Researcher: The target is a bacterial protein described as a putative transcriptional regulator with C-terminal CBS domains, possibly just one domain of it.

Target sequence: MSIAFEKLKARLLANPKVKAEYDALAPEFEIAAELLRARLRAGLSQAELAARMGTSQSTIARLENGQTLPSTKTLLRFAEATGSKMHVRLSAA

Starting nanobody, numbered sequentially along the chain: DVQLQASGGGSVQAGGSLRLSCVASQNVFSINAAGWYRQVPGSQRERVALIYDEDTDYAGSVEGRFTISRDNAKNSIYLQMNNLKPEDSAVYYCRAIGDNSYWGQGTQVTVSS

Predicted structure:
Amino acid sequence: MSIAFEKLKARLLANPKVKAEYDALAPEFEIAAELLRARLRAGLSQAELAARMGTSQSTIARLENGQTLPSTKTLLRFAEATGSKMHVRLSAA
Amino acid sequence: DVQLQASGGGSVQAGGSLRLSCVASQNVFSINAAGWYRQVPGSQRERVALIYDEDTDYAGSVEGRFTISRDNAKNSIYLQMNNLKPEDSAVYYCRAIGDNSYWGQGTQVTVSS
Repeated sequence: MSIAFEKLKARLLANPKVKAEYDALAPEFEIAAELLRARLRAGLSQAELAARMGTSQSTIARLENGQTLPSTKTLLRFAEATGSKMHVRLSAA
Repeated sequence: DVQLQASGGGSVQAGGSLRLSCVASQNVFSINAAGWYRQVPGSQRERVALIYDEDTDYAGSVEGRFTISRDNAKNSIYLQMNNLKPEDSAVYYCRAIGDNSYWGQGTQVTVSS
């Protein structure tokens, strides 16, 4: 997807029903946006990244569209395969 | 099936300019990354420019001289090449980067001194 996640998010969240569902899955979507950006920045197709990670293209697709919450191990492998660094921050609510 | 067609190559003297175009048969550039690559015979294909989202990335050897751009309405990407040098001579390939990689057939750029 060539459109920035924030632009897509704003368009989708204009619908109240979509916003309620997005809020329930926000961590998955935030991670998905970062994963997608990391892959695209690395110039890798989903199939090429999947091969580097020893997984399937469909697994990459599900991670990148927010369908699953990845484990920390999966995030580290994704970061390594895309030449990215992982930084984690938990902020007060 | 996705087909990419690159064009705009040719011969030019050093210091000259060329603009490459790459047209896709489907809307693959608006939601994916895209790039220009080049290959000299006997060498591996090298990435010259990448565009993804609103960001671009360039090989150090072409930064400041080459500009990648995208026109989603025309299903096209472009490479503006200024101040060309003989070492820029190569076959240039466009690439769409999504679920899979899709490549154009290439267009020859020849820069004479």

Modeller: The structures are computed rather than measured, so every effect on binding is a prediction.

Researcher: The first step is Ala33Met in the binder's CDR1, where alanine rests against target Leu40. Is it expected to increase affinity?

Modeller: No, a large decrease is expected. The variant has no reliable bound pose, perhaps because the long methionine cannot fit where a methyl group sits.

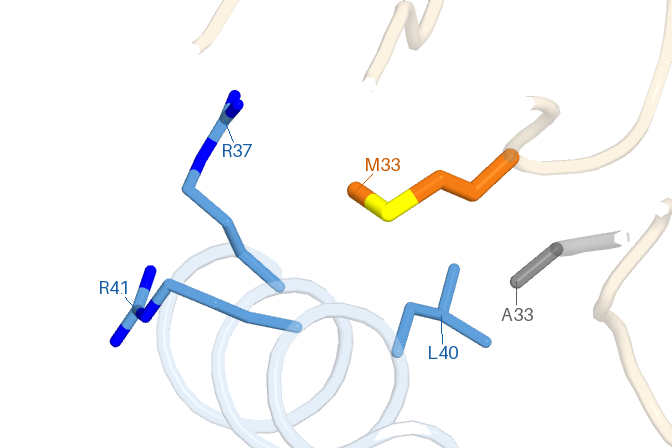
Ala33Met near target Arg37, Leu40 and Arg41, with the old side chain gray, the new one orange and target residues blue. Throughout, dashed lines are the polar contacts of just the one model drawn; the text follows the consensus of the predictions, so the two can differ.

Researcher: Ser30, also in CDR1, makes no lasting contact with the target. Does Ser30Gly weaken the binder's hold?

Modeller: No, the predicted hold is about the same. Glycine makes no lasting contact either, so the hydroxyl seems dispensable. The starting design remains the running best.

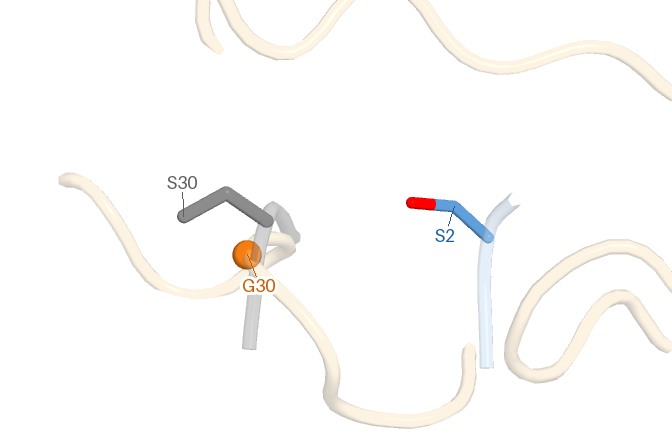
Ser30Gly near target Ser2.

Researcher: In CDR2, Tyr52 lies against target Leu40 and Arg41. Is Tyr52Gln worth pursuing for binding?

Modeller: No, it is predicted to bind far worse, with no convincing placement on the target. A flexible amide probably cannot replace the broad ring face that covers the leucine and arginine side chains.

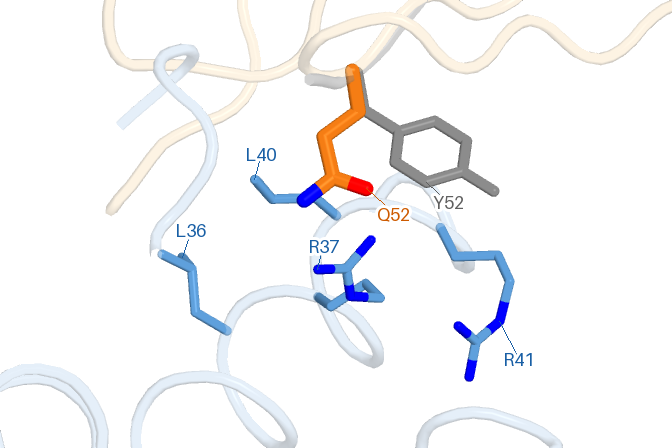
Tyr52Gln overlaid on the earlier pose, with target Leu36, Arg37, Leu40 and Arg41.

Researcher: Ile31 in CDR1 has no consistent contact with the target. How does Ile31Asn fare against the running best?

Modeller: It fares better in the predictions and is carried forward. Asn31 only grazes target Leu40, which hardly explains the gain. A polar residue may simply suit this loop position better than a hydrophobic one.

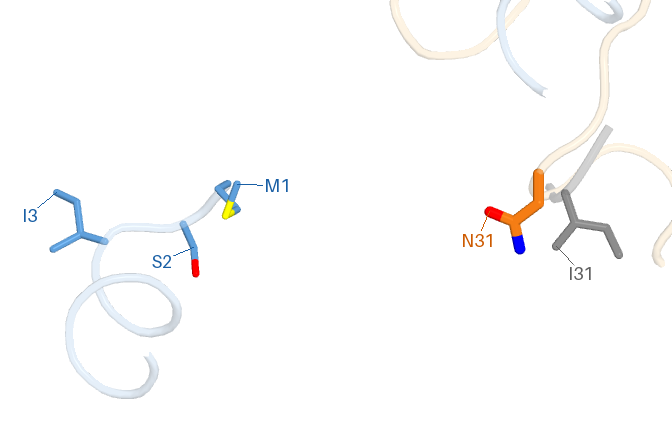
Ile31Asn near target Met1, Ser2 and Ile3.

Researcher: Ser101 in CDR3 hydrogen-bonds to target Glu48. Is Ser101Lys expected to raise affinity?

Modeller: No, a large drop is expected, and the pose becomes uncertain. Lysine could in principle pair with glutamate, but it may be too long for a spot where a short hydroxyl already reaches.

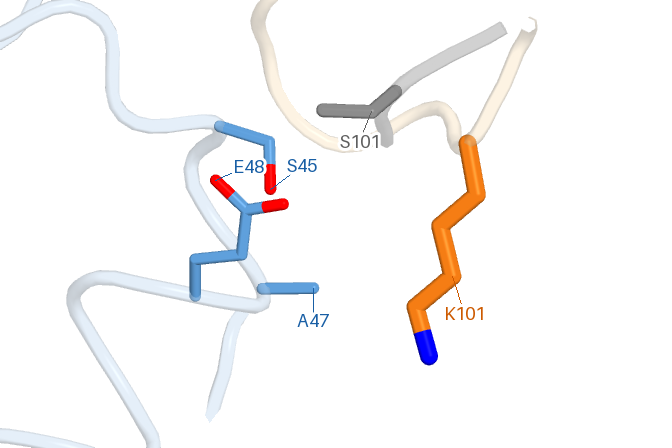
Ser101Lys overlaid on the earlier pose, with target Ser45, Ala47 and Glu48.

Researcher: Asp53 in CDR2 forms a salt bridge with target Arg37. Does Asp53Phe loosen the hold?

Modeller: No, the modelled hold becomes firmer, and Phe53 joins Asn31 in the running best. The salt bridge goes, and the ring settles against target Leu36 and Leu40. Covering these helical leucines is probably worth more than a charge pair that must compete with water.

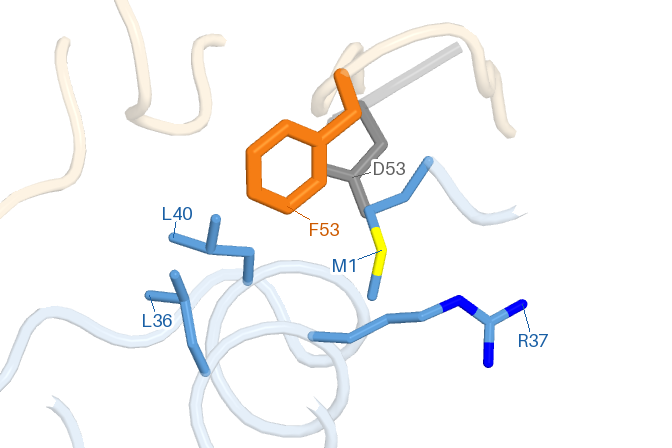
Asp53Phe near target Met1, Leu36, Arg37 and Leu40.

Researcher: Arg95 in CDR3 hydrogen-bonds to the backbone of target Gly43 and forms a salt bridge with target Glu48. Is Arg95Asp worth pursuing?

Modeller: No, predicted binding is far worse, and no dependable pose emerges. Aspartate lacks arginine's reach and hydrogen-bond donors, and its negative charge may also repel the glutamate.

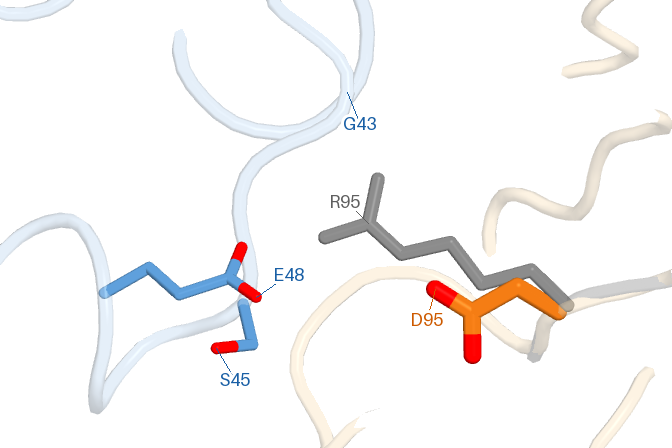
Arg95Asp overlaid on the earlier pose, with target Gly43, Ser45 and Glu48.

Researcher: Ile97, also in CDR3, sits against the target's loop at Gly43 and Leu44. How does Ile97Asn compare with the running best?

Modeller: It is predicted to fare worse, so isoleucine stays. Asn97 still touches those residues and even adds a hydrogen bond to the backbone of target Gly43. That bond apparently does not repay the loss of nonpolar packing and the cost of taking an amide out of water.

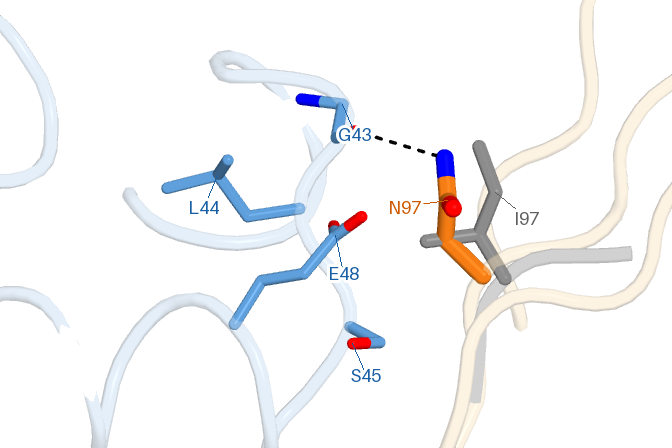
Ile97Asn near target Gly43, Leu44, Ser45 and Glu48.

Researcher: Arg95Ser replaces the binder's link to target Gly43 and Glu48 with a small, neutral residue. Is an increase in affinity expected?

Modeller: No, a large decrease is expected, again without a trustworthy pose. Serine brings no negative charge, so repulsion alone is unlikely to explain the aspartate result. Losing arginine's own interactions seems to be enough.

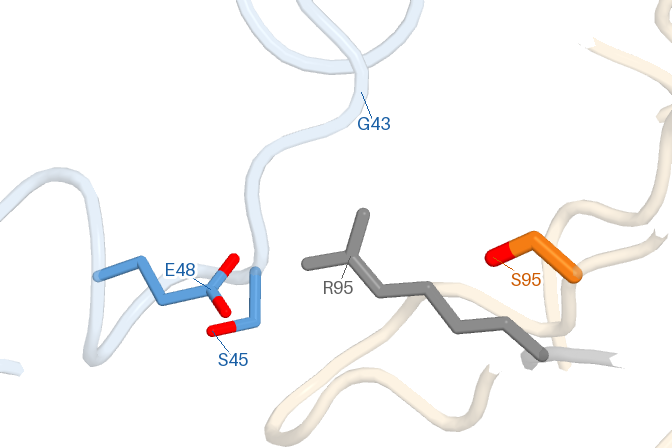
Arg95Ser near target Gly43, Ser45 and Glu48.

Researcher: The next step is Tyr52Trp + Asn100Arg. In the running best, Tyr52 contacts target Arg37, Leu40 and Arg41, while Asn100 in CDR3 just brushes target Ser45 and Ala47. Does the pair reduce the hold?

Modeller: No, the predicted hold is firmer, and both substitutions enter the running best. Trp52 lies against target Leu40 and Arg41, and Arg100 only skims target Ser45. The larger ring may cover the helix more fully, or the added charge may suit the region around target Glu48. Since they change together, neither can be given the credit.

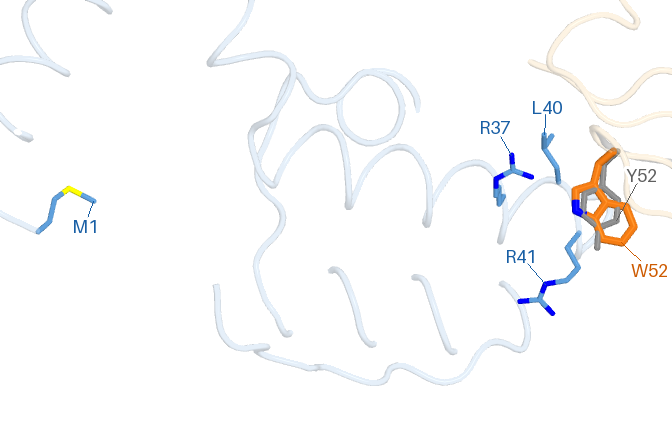
Tyr52Trp near target Met1, Arg37, Leu40 and Arg41.

Researcher: Phe53 now rests on target Leu36, Arg37 and Leu40, and Ile97 on target Gly43, Leu44 and Ser45. Is Phe53Lys + Ile97Val worth pursuing?

Modeller: No, it is predicted to bind far worse and has no well-defined pose. Lysine removes the ring and brings a positive charge near target Arg37, while valine shortens the side chain that meets the loop. Either or both could be responsible.

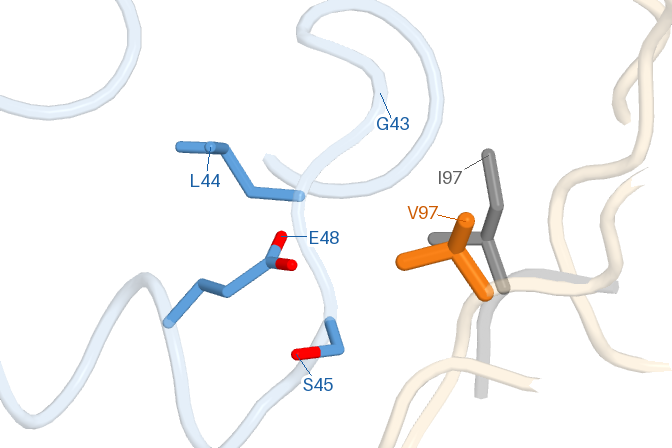
Ile97Val overlaid on the earlier pose, with target Gly43, Leu44, Ser45 and Glu48.

Researcher: Arg95 still ties the binder to target Gly43 and Glu48. How does Arg95Leu fare against the running best?

Modeller: Far worse, by prediction, with no clear bound arrangement. Leucine retains some of arginine's hydrocarbon bulk but has neither charge nor side-chain donors, suggesting that the guanidinium tip is what matters.

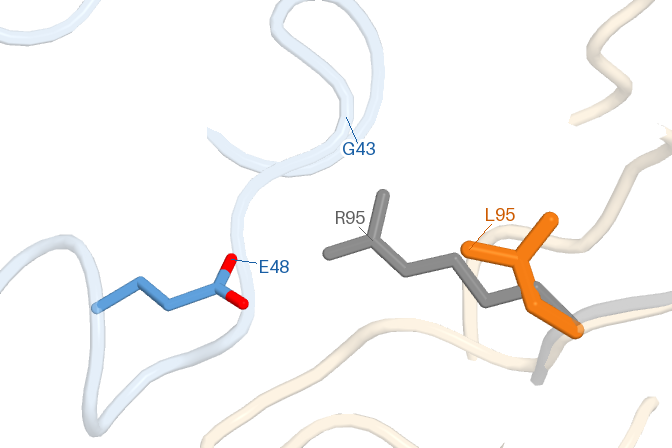
Arg95Leu overlaid on the earlier pose, with target Gly43 and Glu48.

Researcher: Ile97Phe puts a ring where isoleucine meets target Gly43, Leu44 and Ser45. Is it expected to increase affinity?

Modeller: No, a large decrease is expected. Phe97 keeps those contacts and also reaches target Leu40, but binder Ala33 loses its contact with that leucine, and binder Leu50 loses target Gly43. The ring seems to gain its own contact by pushing its neighbours off the target.

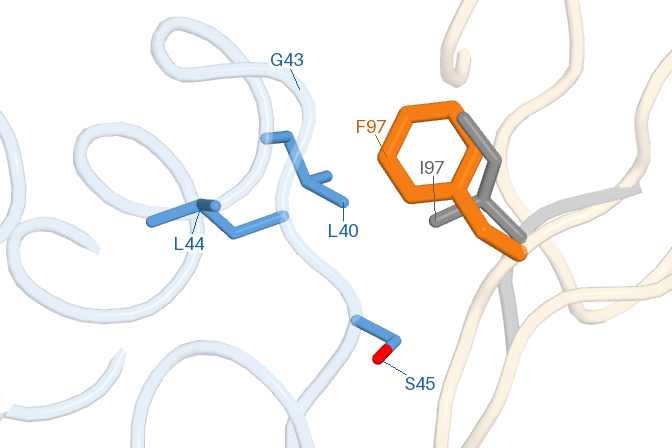
Ile97Phe with the old binder overlaid on the new pose, near target Leu40, Gly43, Leu44 and Ser45.

Researcher: Ile97Tyr replaces the same isoleucine, against the same target loop. Does it weaken the hold?

Modeller: Yes, the predicted hold is much weaker, and the binder has no credible pose. Tyrosine probably crowds the site as phenylalanine seems to, with an extra hydroxyl to accommodate.

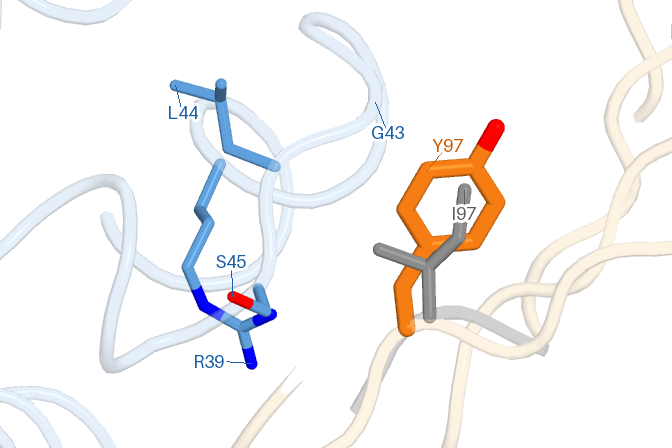
Ile97Tyr near target Arg39, Gly43, Leu44 and Ser45.

Researcher: Arg95Phe places an aromatic residue at the position that bonds to target Gly43 and Glu48. Is it worth pursuing?

Modeller: No, modelled binding is far worse, and the placement is unreliable. Acidic, small polar, aliphatic and aromatic replacements all fare badly here, which points to a need for arginine's combination of length, charge and donors.

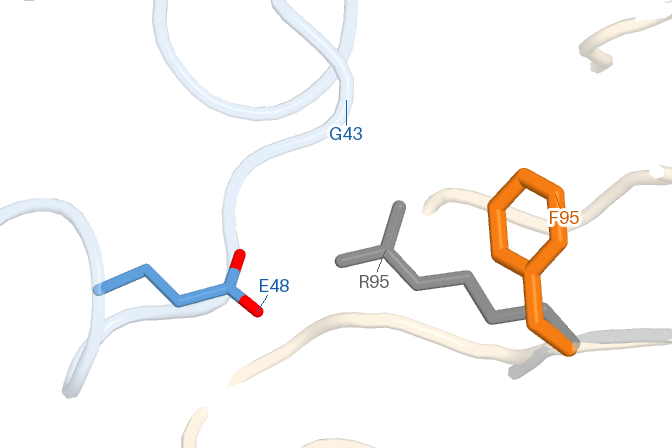
Arg95Phe overlaid on the earlier pose, with target Gly43 and Glu48.

Researcher: Phe53 covers target Leu36, Arg37 and Leu40, and Ser101 hydrogen-bonds to target Glu48. How does Phe53Tyr + Ser101Asn compare with the running best?

Modeller: It is predicted to fare far worse, with no settled pose, although both substitutions look mild. Tyrosine's hydroxyl may sit poorly beside the leucines, or asparagine may be too large to reproduce serine's bond. This step cannot separate the two.

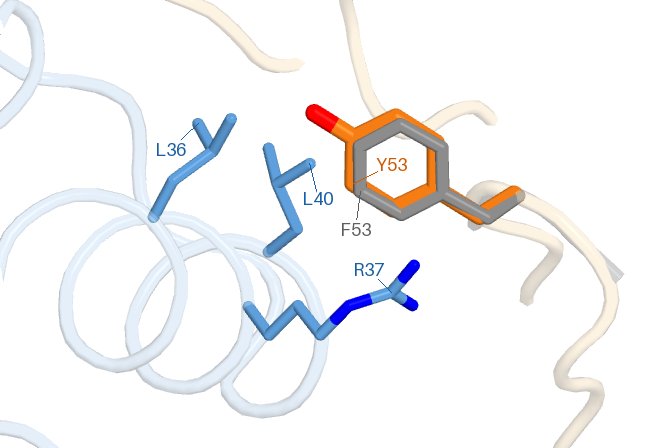
Phe53Tyr overlaid on the earlier pose, with target Leu36, Arg37 and Leu40.

Researcher: Which design is best overall?

Modeller: The one carrying Ile31Asn + Tyr52Trp + Asp53Phe + Asn100Arg. It is predicted to bind far better than the starting design, though confidence in its interface is only moderate.

Final sequence: DVQLQASGGGSVQAGGSLRLSCVASQNVFSNNAAGWYRQVPGSQRERVALIWFEDTDYAGSVEGRFTISRDNAKNSIYLQMNNLKPEDSAVYYCRAIGDRSYWGQGTQVTVSS

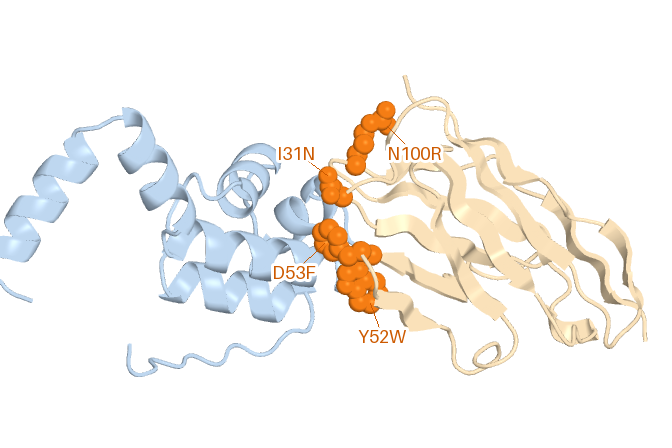
The whole final complex, with the target pale blue, the binder pale orange and the side chains that differ from the start as orange spheres.

Researcher: What does this target want from a binder?

Modeller: On the target's helix, from Leu36 to Arg41, the predictions favor aromatic cover from binder positions 52 and 53, here tryptophan and phenylalanine. Beside them, small Ala33 fits against target Leu40, and binder Leu50 meets target Arg41 and Gly43.

Along the following loop and the start of the next helix, they favor a close fit and well-placed polar groups. Binder Arg95 links the backbone of target Gly43 with Glu48, Ser101 also bonds to that glutamate, and Ile97 supplies a nonpolar side chain of moderate size. The backbone of binder Gly98 and Asp99 bonds to target Arg39, Gln46 and Ala47, and framework Arg47 bonds to the backbone of target Ala42. These binder residues, like Leu50, are never varied, so their importance is untested.

The predictions argue against replacing Arg95, lengthening Ala33 or Ser101, swapping the ring at 52 for glutamine, or putting an amide or a ring at 97. At the edge of the interface, they tolerate glycine at 30 and prefer asparagine to isoleucine at 31.